# Nanobody substitutions against a YCII-related domain-containing protein

The target is a YCII-related domain-containing protein: MKFLLLIHNNPEALDGLTPEQRRALVGGREVAERIRQLRDSGELVTVLALHDPSQSKTVQVVGGTPVISDRPFLETKEFLAGGLVVEVTTPERALEIAAEIPYAAVQRIEVRPIRDFEAEALADLDLDLGQ

The starting nanobody, numbered sequentially along its chain: QVQLVESGGGLVQAGGSLRLSCAASGSIDGMHDLGWYRQAPGKQRELVAVILWLGDIKYADSVEGRSTISSDNAKNTVYLQLSSLKPEDTAVYYCNAVDLGLFSGRPPENYWGQGTQVTVSS

Predicted structure:
Amino acid sequence: MKFLLLIHNNPEALDGLTPEQRRALVGGREVAERIRQLRDSGELVTVLALHDPSQSKTVQVVGGTPVISDRPFLETKEFLAGGLVVEVTTPERALEIAAEIPYAAVQRIEVRPIRDFEAEALADLDLDLGQ
Amino acid sequence: QVQLVESGGGLVQAGGSLRLSCAASGSIDGMHDLGWYRQAPGKQRELVAVILWLGDIKYADSVEGRSTISSDNAKNTVYLQLSSLKPEDTAVYYCNAVDLGLFSGRPPENYWGQGTQVTVSS
Repeated sequence: MKFLLLIHNNPEALDGLTPEQRRALVGGREVAERIRQLRDSGELVTVLALHDPSQSKTVQVVGGTPVISDRPFLETKEFLAGGLVVEVTTPERALEIAAEIPYAAVQRIEVRPIRDFEAEALADLDLDLGQ
Repeated sequence: QVQLVESGGGLVQAGGSLRLSCAASGSIDGMHDLGWYRQAPGKQRELVAVILWLGDIKYADSVEGRSTISSDNAKNTVYLQLSSLKPEDTAVYYCNAVDLGLFSGRPPENYWGQGTQVTVSS
């Protein structure tokens, strides 16, 4: 089973930390060790780090015409900063991984299962054929 | 802002050894890459050795087997040990640290030292 661990950044939760302390929290030795352990156990699929939301664009089709905007996606302070994709045998293991990341002590990590479209489609086909 | 200062360069005979040091003015904990580069006169700056964020180490082919990169996060220092030195190793050696700004929303930052001269005489 694959899970996406969504890393949200609330700048207010980091108030009072130096730039060095903030860097250590998200990329420091303890974080790197946790991620290295996941790589070595085969549980790490990928690490996703996003650019600042000011580099985002939004796309909407209005009257059949694409409209692209440079405006900030949200006017909130919190933003999606990135994520981890893990492959684990139980949902509880995905929650354990999230709890062990130092980031979880200061921010919240959202844990969401990733769908396997091909496996689900094959399962639905088997049901339709009387399996 | 992090400042990097290299030391340990100098004149050495071919076949000799040197240890280069790179002292950082702040914490290197959380830097994504820590590396050494070199530039010989009239050439492009080239990688010598790098420690990647998860601890993997890569060496340029020209120095593999003759160099060792390491770091000491408690001292905020990166080391490059060079052995079996050749005249072709003559260059200015630069320390590099990269902060990719993961999960911060800030742009990547790339820090360079001013360099230390290594001269290998035949």

All structures here are computed, so every effect on binding is a prediction rather than a measurement.

## Asp56→Glu and Phe103→Tyr

Problem: Binder Asp56 forms a salt bridge with target Arg39. Binder Phe103 rests against target Ile7, Val26, Ala49, Ala81 and Gly82, and its backbone hydrogen-bonds to Asn9. Is a candidate with Asp56→Glu and Phe103→Tyr likely to gain or lose affinity?

Solution: It is predicted to lose a great deal, and no reliable binding pose emerges. The added hydroxyl may suit the nonpolar patch poorly, but either substitution could be responsible.

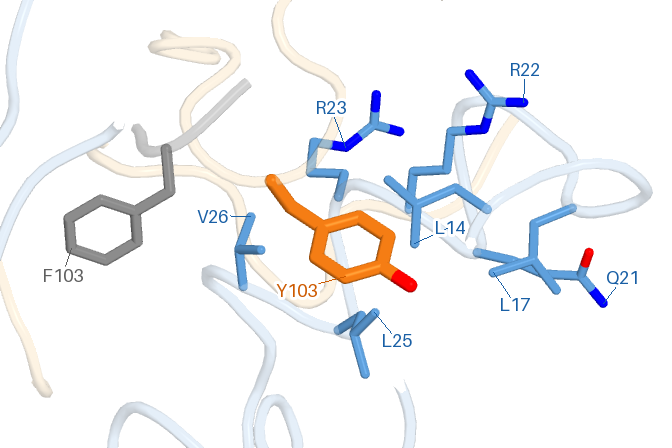
Phe103→Tyr laid onto the parent's pose, with the old side chain gray, the new one orange and target residues, including Arg23 and Val26, blue. Here and below, any dashes link polar atoms that lie close in one sampled model; only those that persist from model to model count as bonds in the text.

## Asp56→Glu and Phe103→Asn

Problem: If Asp56→Glu and Phe103→Asn alter that same salt bridge and nonpolar contact, is the complex more or less stable?

Solution: Far less stable, by prediction, and again without a credible pose. Both candidates share Glu56, so neither isolates position 103.

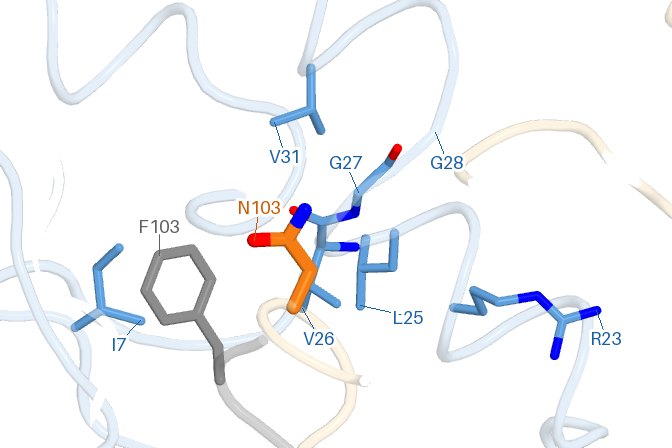
Phe103→Asn laid onto the parent's pose, near target Ile7, Val26 and Val31.

## Met31→Ser

Problem: Binder Met31, in CDR1, lies against target Arg23. How does Met31→Ser alter recognition?

Solution: Predicted recognition improves. The binder shifts, and Ser31 hydrogen-bonds to the backbone of target Gly27 through both its side chain and its backbone. The backbones of binder Asp29 and Gly30 also bond to target Arg36. A small polar residue probably lets the loops approach closely. This candidate becomes the parent sequence.

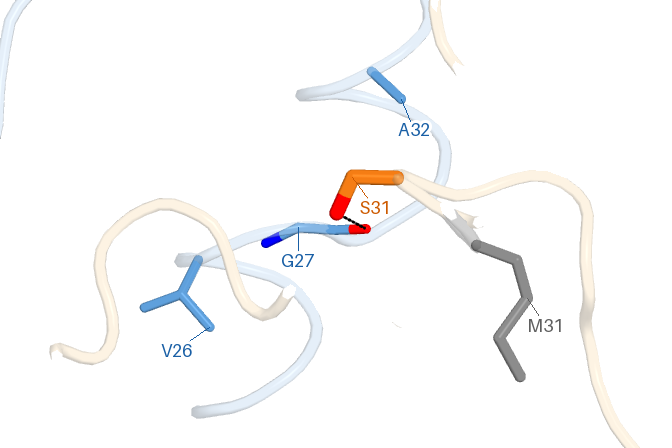
Met31→Ser near target Val26, Gly27 and Ala32, with the old binder laid onto the new pose.

## Asp29→Tyr

Problem: Besides its backbone bond to target Arg36, binder Asp29 forms a salt bridge with target Arg29. What happens to affinity with Asp29→Tyr?

Solution: Predicted affinity falls. Tyr29 only grazes target Arg29, and the loss of the charge pair probably outweighs new packing by CDR3.

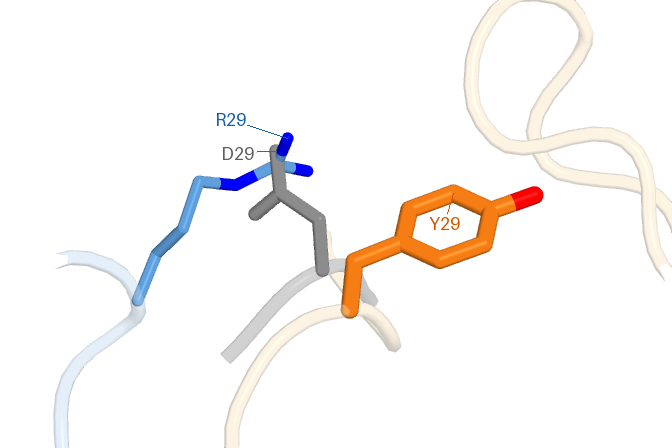
Asp29→Tyr beside target Arg29.

## Ser31→Phe

Problem: Binder Ser31 is hydrogen-bonded to target Gly27. Would the nanobody bind better or worse after Ser31→Phe?

Solution: Worse, according to the prediction. The pose shifts, Phe31 leans on target Arg23 as methionine does, and the bonds to target Gly27 and Arg36 disappear. Bulk here seems to prevent the close approach.

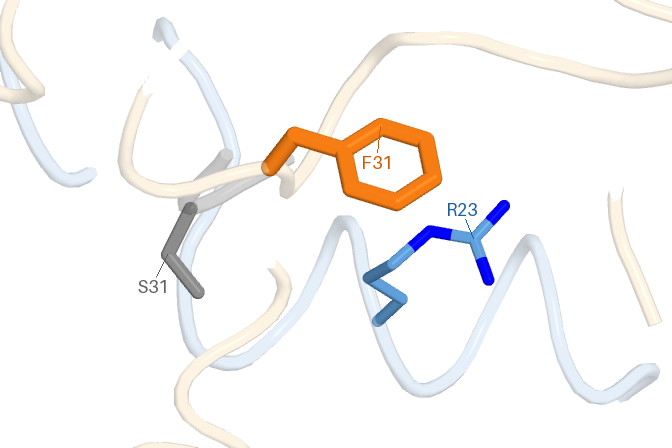
Ser31→Phe beside target Arg23, with the old binder laid onto the new pose.

## Phe103→Gly

Problem: Binder Phe103, in CDR3, now touches target Ile7, Val26, Ile35, Ala81 and Gly82, and shares a backbone hydrogen bond with Val26. What is the expected binding outcome of Phe103→Gly?

Solution: Probably greatly diminished binding, with no dependable pose. This lone substitution suggests that the ring anchors the binder in a hydrophobic pocket.

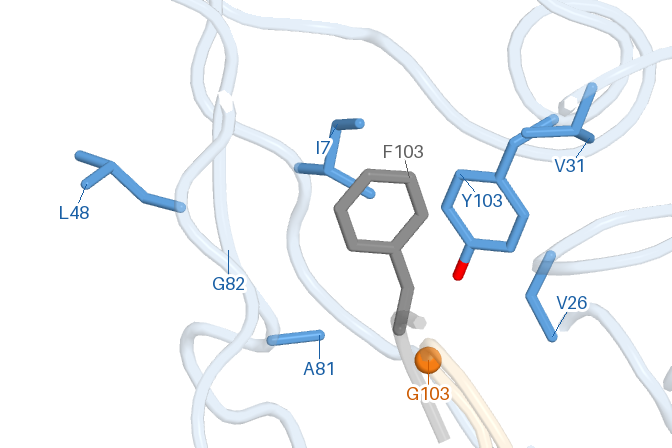
Phe103→Gly among target Ile7, Val26, Ala81 and Gly82.

## Gly30→Tyr

Problem: Binder Gly30, in CDR1, hydrogen-bonds through its backbone to target Arg36. Is Gly30→Tyr likely to gain or lose affinity?

Solution: A loss is predicted. Tyr30 lies along target Ala32, Glu33 and Arg36, but binder positions 29 and 30 lose their bonds to Arg36. Glycine may permit a loop shape worth more than the added packing.

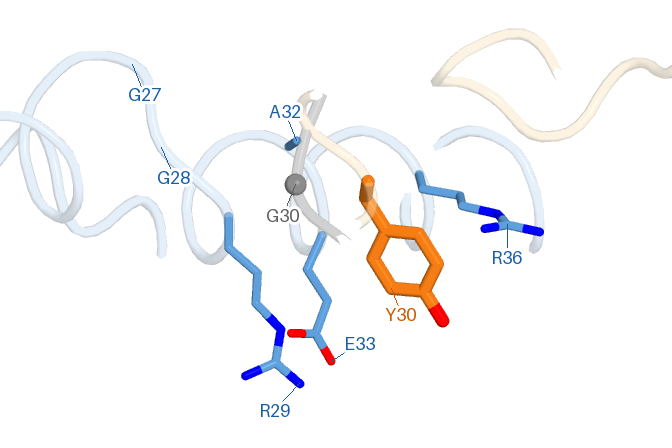
Gly30→Tyr near target Ala32, Glu33 and Arg36.

## Ser31→Thr

Problem: Binder Ser31 holds target Gly27 through its hydroxyl and backbone. With Ser31→Thr, is the complex more or less stable?

Solution: About equally stable in the model. Thr31 adds contact with target Ala32 and keeps the Gly27 bonds, which probably matter more. The parent sequence retains serine.

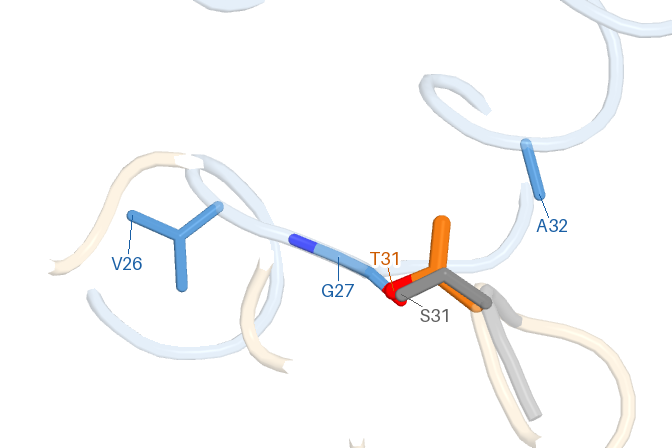
Ser31→Thr near target Val26, Gly27 and Ala32.

## Ser104→Arg

Problem: Binder Ser104, in CDR3, sits against target Val26. How does Ser104→Arg alter recognition?

Solution: Predicted recognition worsens sharply. Arg104 touches target Val26 and Arg23, and the neighbouring positive charges probably repel. Binder Ser31 also loses its backbone-to-backbone bond with target Gly27.

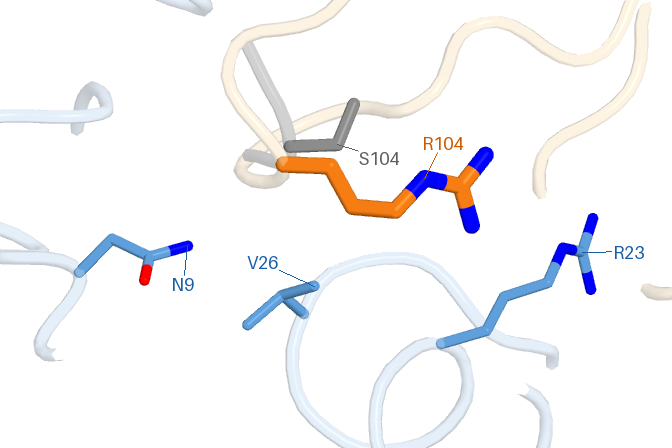
Ser104→Arg near target Asn9, Arg23 and Val26.

## Ser31→Pro and Leu54→Val

Problem: Binder Ser31 bonds to target Gly27. Binder Leu54, in CDR2, touches target Leu44 and bonds through its backbone to Arg39. What happens to affinity with Ser31→Pro and Leu54→Val?

Solution: Predicted affinity falls steeply, and the binder cannot be placed with confidence. Proline lacks serine's hydroxyl and backbone NH, which could explain this, although valine may contribute.

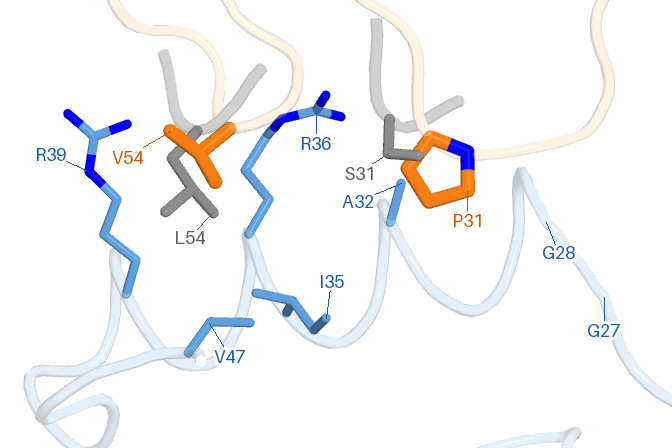
Ser31→Pro and Leu54→Val near target Gly27, Ile35, Arg36 and Arg39.

## Gly105→Ala

Problem: Binder Gly105, in CDR3, shares a backbone hydrogen bond with target Asp52. Would the nanobody bind better or worse after Gly105→Ala?

Solution: Better, by prediction. Ala105 keeps the bond and reaches target Phe79, while binder Phe103 gains contact with target Val47, Gly83 and Leu84. The methyl group may fill a gap and steady the loop. Ala105 joins the parent sequence.

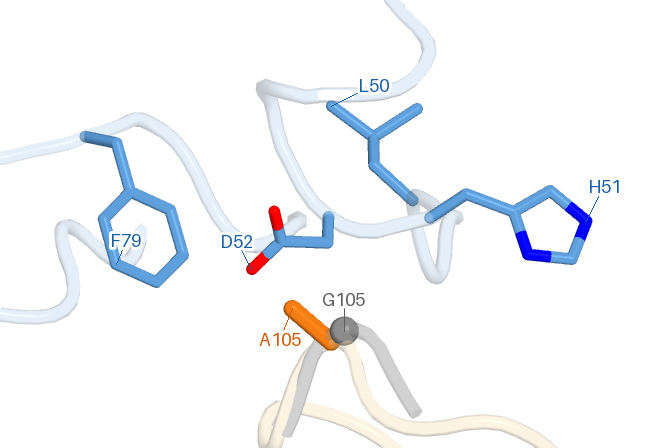
Gly105→Ala near target Asp52 and Phe79.

## Phe103→Gly with Ala105 present

Problem: Binder Phe103 is now surrounded by target Ile7, Val26, Val31, Ile35, Val47, Gly82, Gly83 and Leu84. What is the expected outcome of Phe103→Gly in this setting?

Solution: Probably much weaker binding, again with no trustworthy pose. Ala105 apparently cannot compensate for an empty pocket.

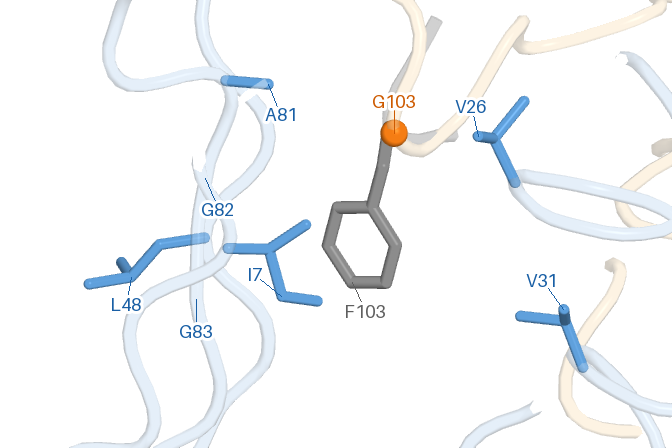
Phe103→Gly among target Ile7, Val26, Val31 and Gly83.

## Phe103→Ile

Problem: Binder Phe103 occupies that same pocket between the target's helices and strands. Is Phe103→Ile likely to gain or lose affinity?

Solution: A large loss is predicted. Ile103 reaches only target Ile7 and Val26, suggesting that a side chain here needs size and shape as well as hydrophobicity.

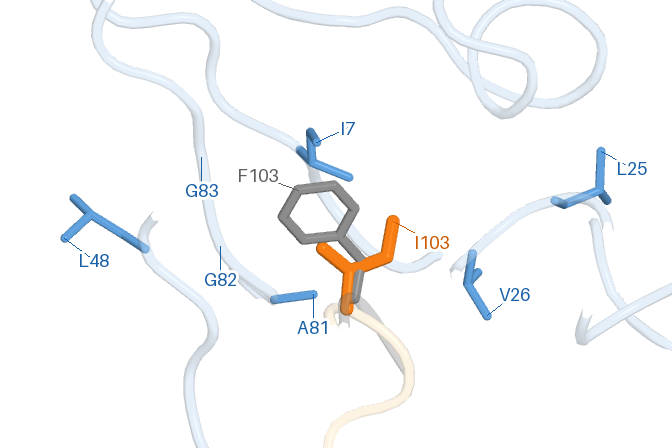
Phe103→Ile among target Ile7, Val26 and Gly82.

## Gly101→Leu and Phe103→Trp

Problem: Binder Gly101 just brushes target Val26, while binder Phe103 sits in the pocket. With Gly101→Leu and Phe103→Trp, is the complex more or less stable?

Solution: More stable in the model. Trp103 keeps most pocket contacts, adds target Ala49 and Ala81, and hydrogen-bonds to the backbone of target Leu48, while its own backbone bonds to target Asn9. Leu101 only skims target Arg23 and Val26. Elsewhere, binder Leu102 meets target Val47, and binder Glu109 forms a salt bridge with target Arg23.

The indole plausibly supplies both bulk and a well-placed hydrogen bond donor, but leucine could reshape the loop, so neither earns sole credit. Both enter the parent sequence.

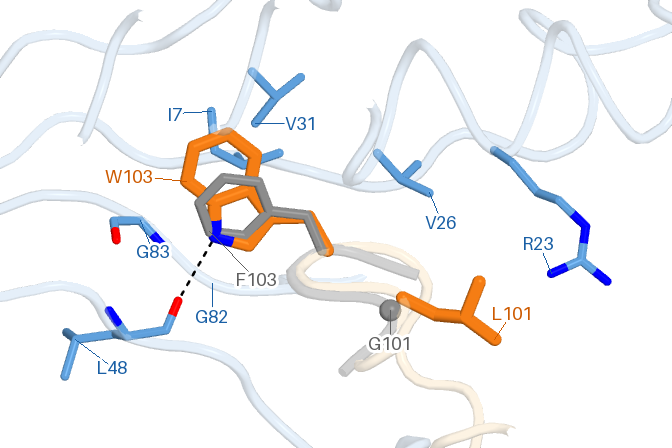
Gly101→Leu and Phe103→Trp near target Ile7, Arg23, Val26 and Leu48.

## Trp103→Asp

Problem: Binder Trp103 fills the pocket and bonds to target Asn9, Val26 and Leu48. How does Trp103→Asp alter recognition?

Solution: Predicted recognition worsens greatly. The pose shifts, and Asp103 touches only target Val26 and Arg23, pairing with the latter's charge. New salt bridges apparently cannot repay the lost pocket packing and CDR1 bonds to target Arg36.

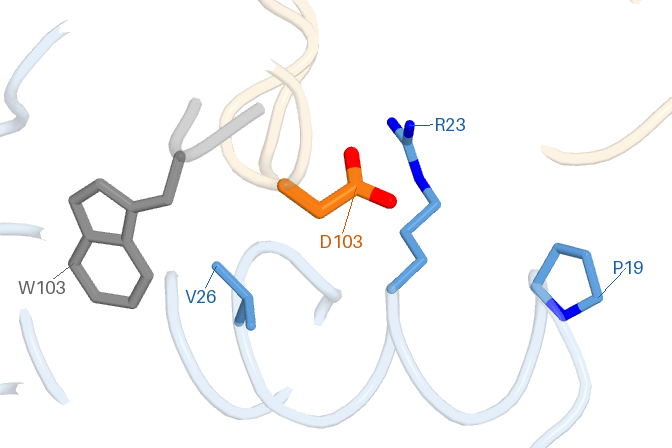
Trp103→Asp near target Pro19, Arg23 and Val26, with the old binder laid onto the new pose.

## Met31→Ser, Gly101→Leu, Phe103→Trp and Gly105→Ala together

The best design carries these substitutions and is predicted to bind far better than the start, with a confidently modelled interface: QVQLVESGGGLVQAGGSLRLSCAASGSIDGSHDLGWYRQAPGKQRELVAVILWLGDIKYADSVEGRSTISSDNAKNTVYLQLSSLKPEDTAVYYCNAVDLLLWSARPPENYWGQGTQVTVSS

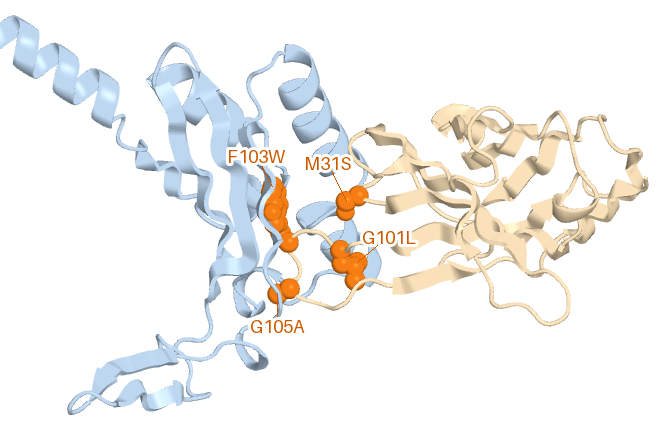
The final complex, with the target pale blue, the binder pale orange and the substituted side chains as orange spheres.

## What the predictions favor

The predictions favor a large aromatic anchor at binder position 103: phenylalanine or, better still, tryptophan paired with Leu101. Glycine, isoleucine and aspartate fare far worse there, as do tyrosine and asparagine alongside Glu56. Nearby, Ala105 suits target Phe79, and binder Asp99 and Glu109 complement target Arg23, whereas arginine at binder position 104 is best avoided.

In CDR1, they favor aspartate at 29, glycine at 30 and a small hydroxyl-bearing residue at 31, preserving hydrogen bonds to target Gly27 and Arg36. The aromatic replacements tried at these positions all lower predicted affinity. In CDR2, Trp53 covers target Ala32, Ile35 and Val47, and the Leu54 backbone bonds to target Arg39, though neither position is tested alone. Overall, this target appears to want a filled hydrophobic pocket, with small residues where the binder's backbone comes close.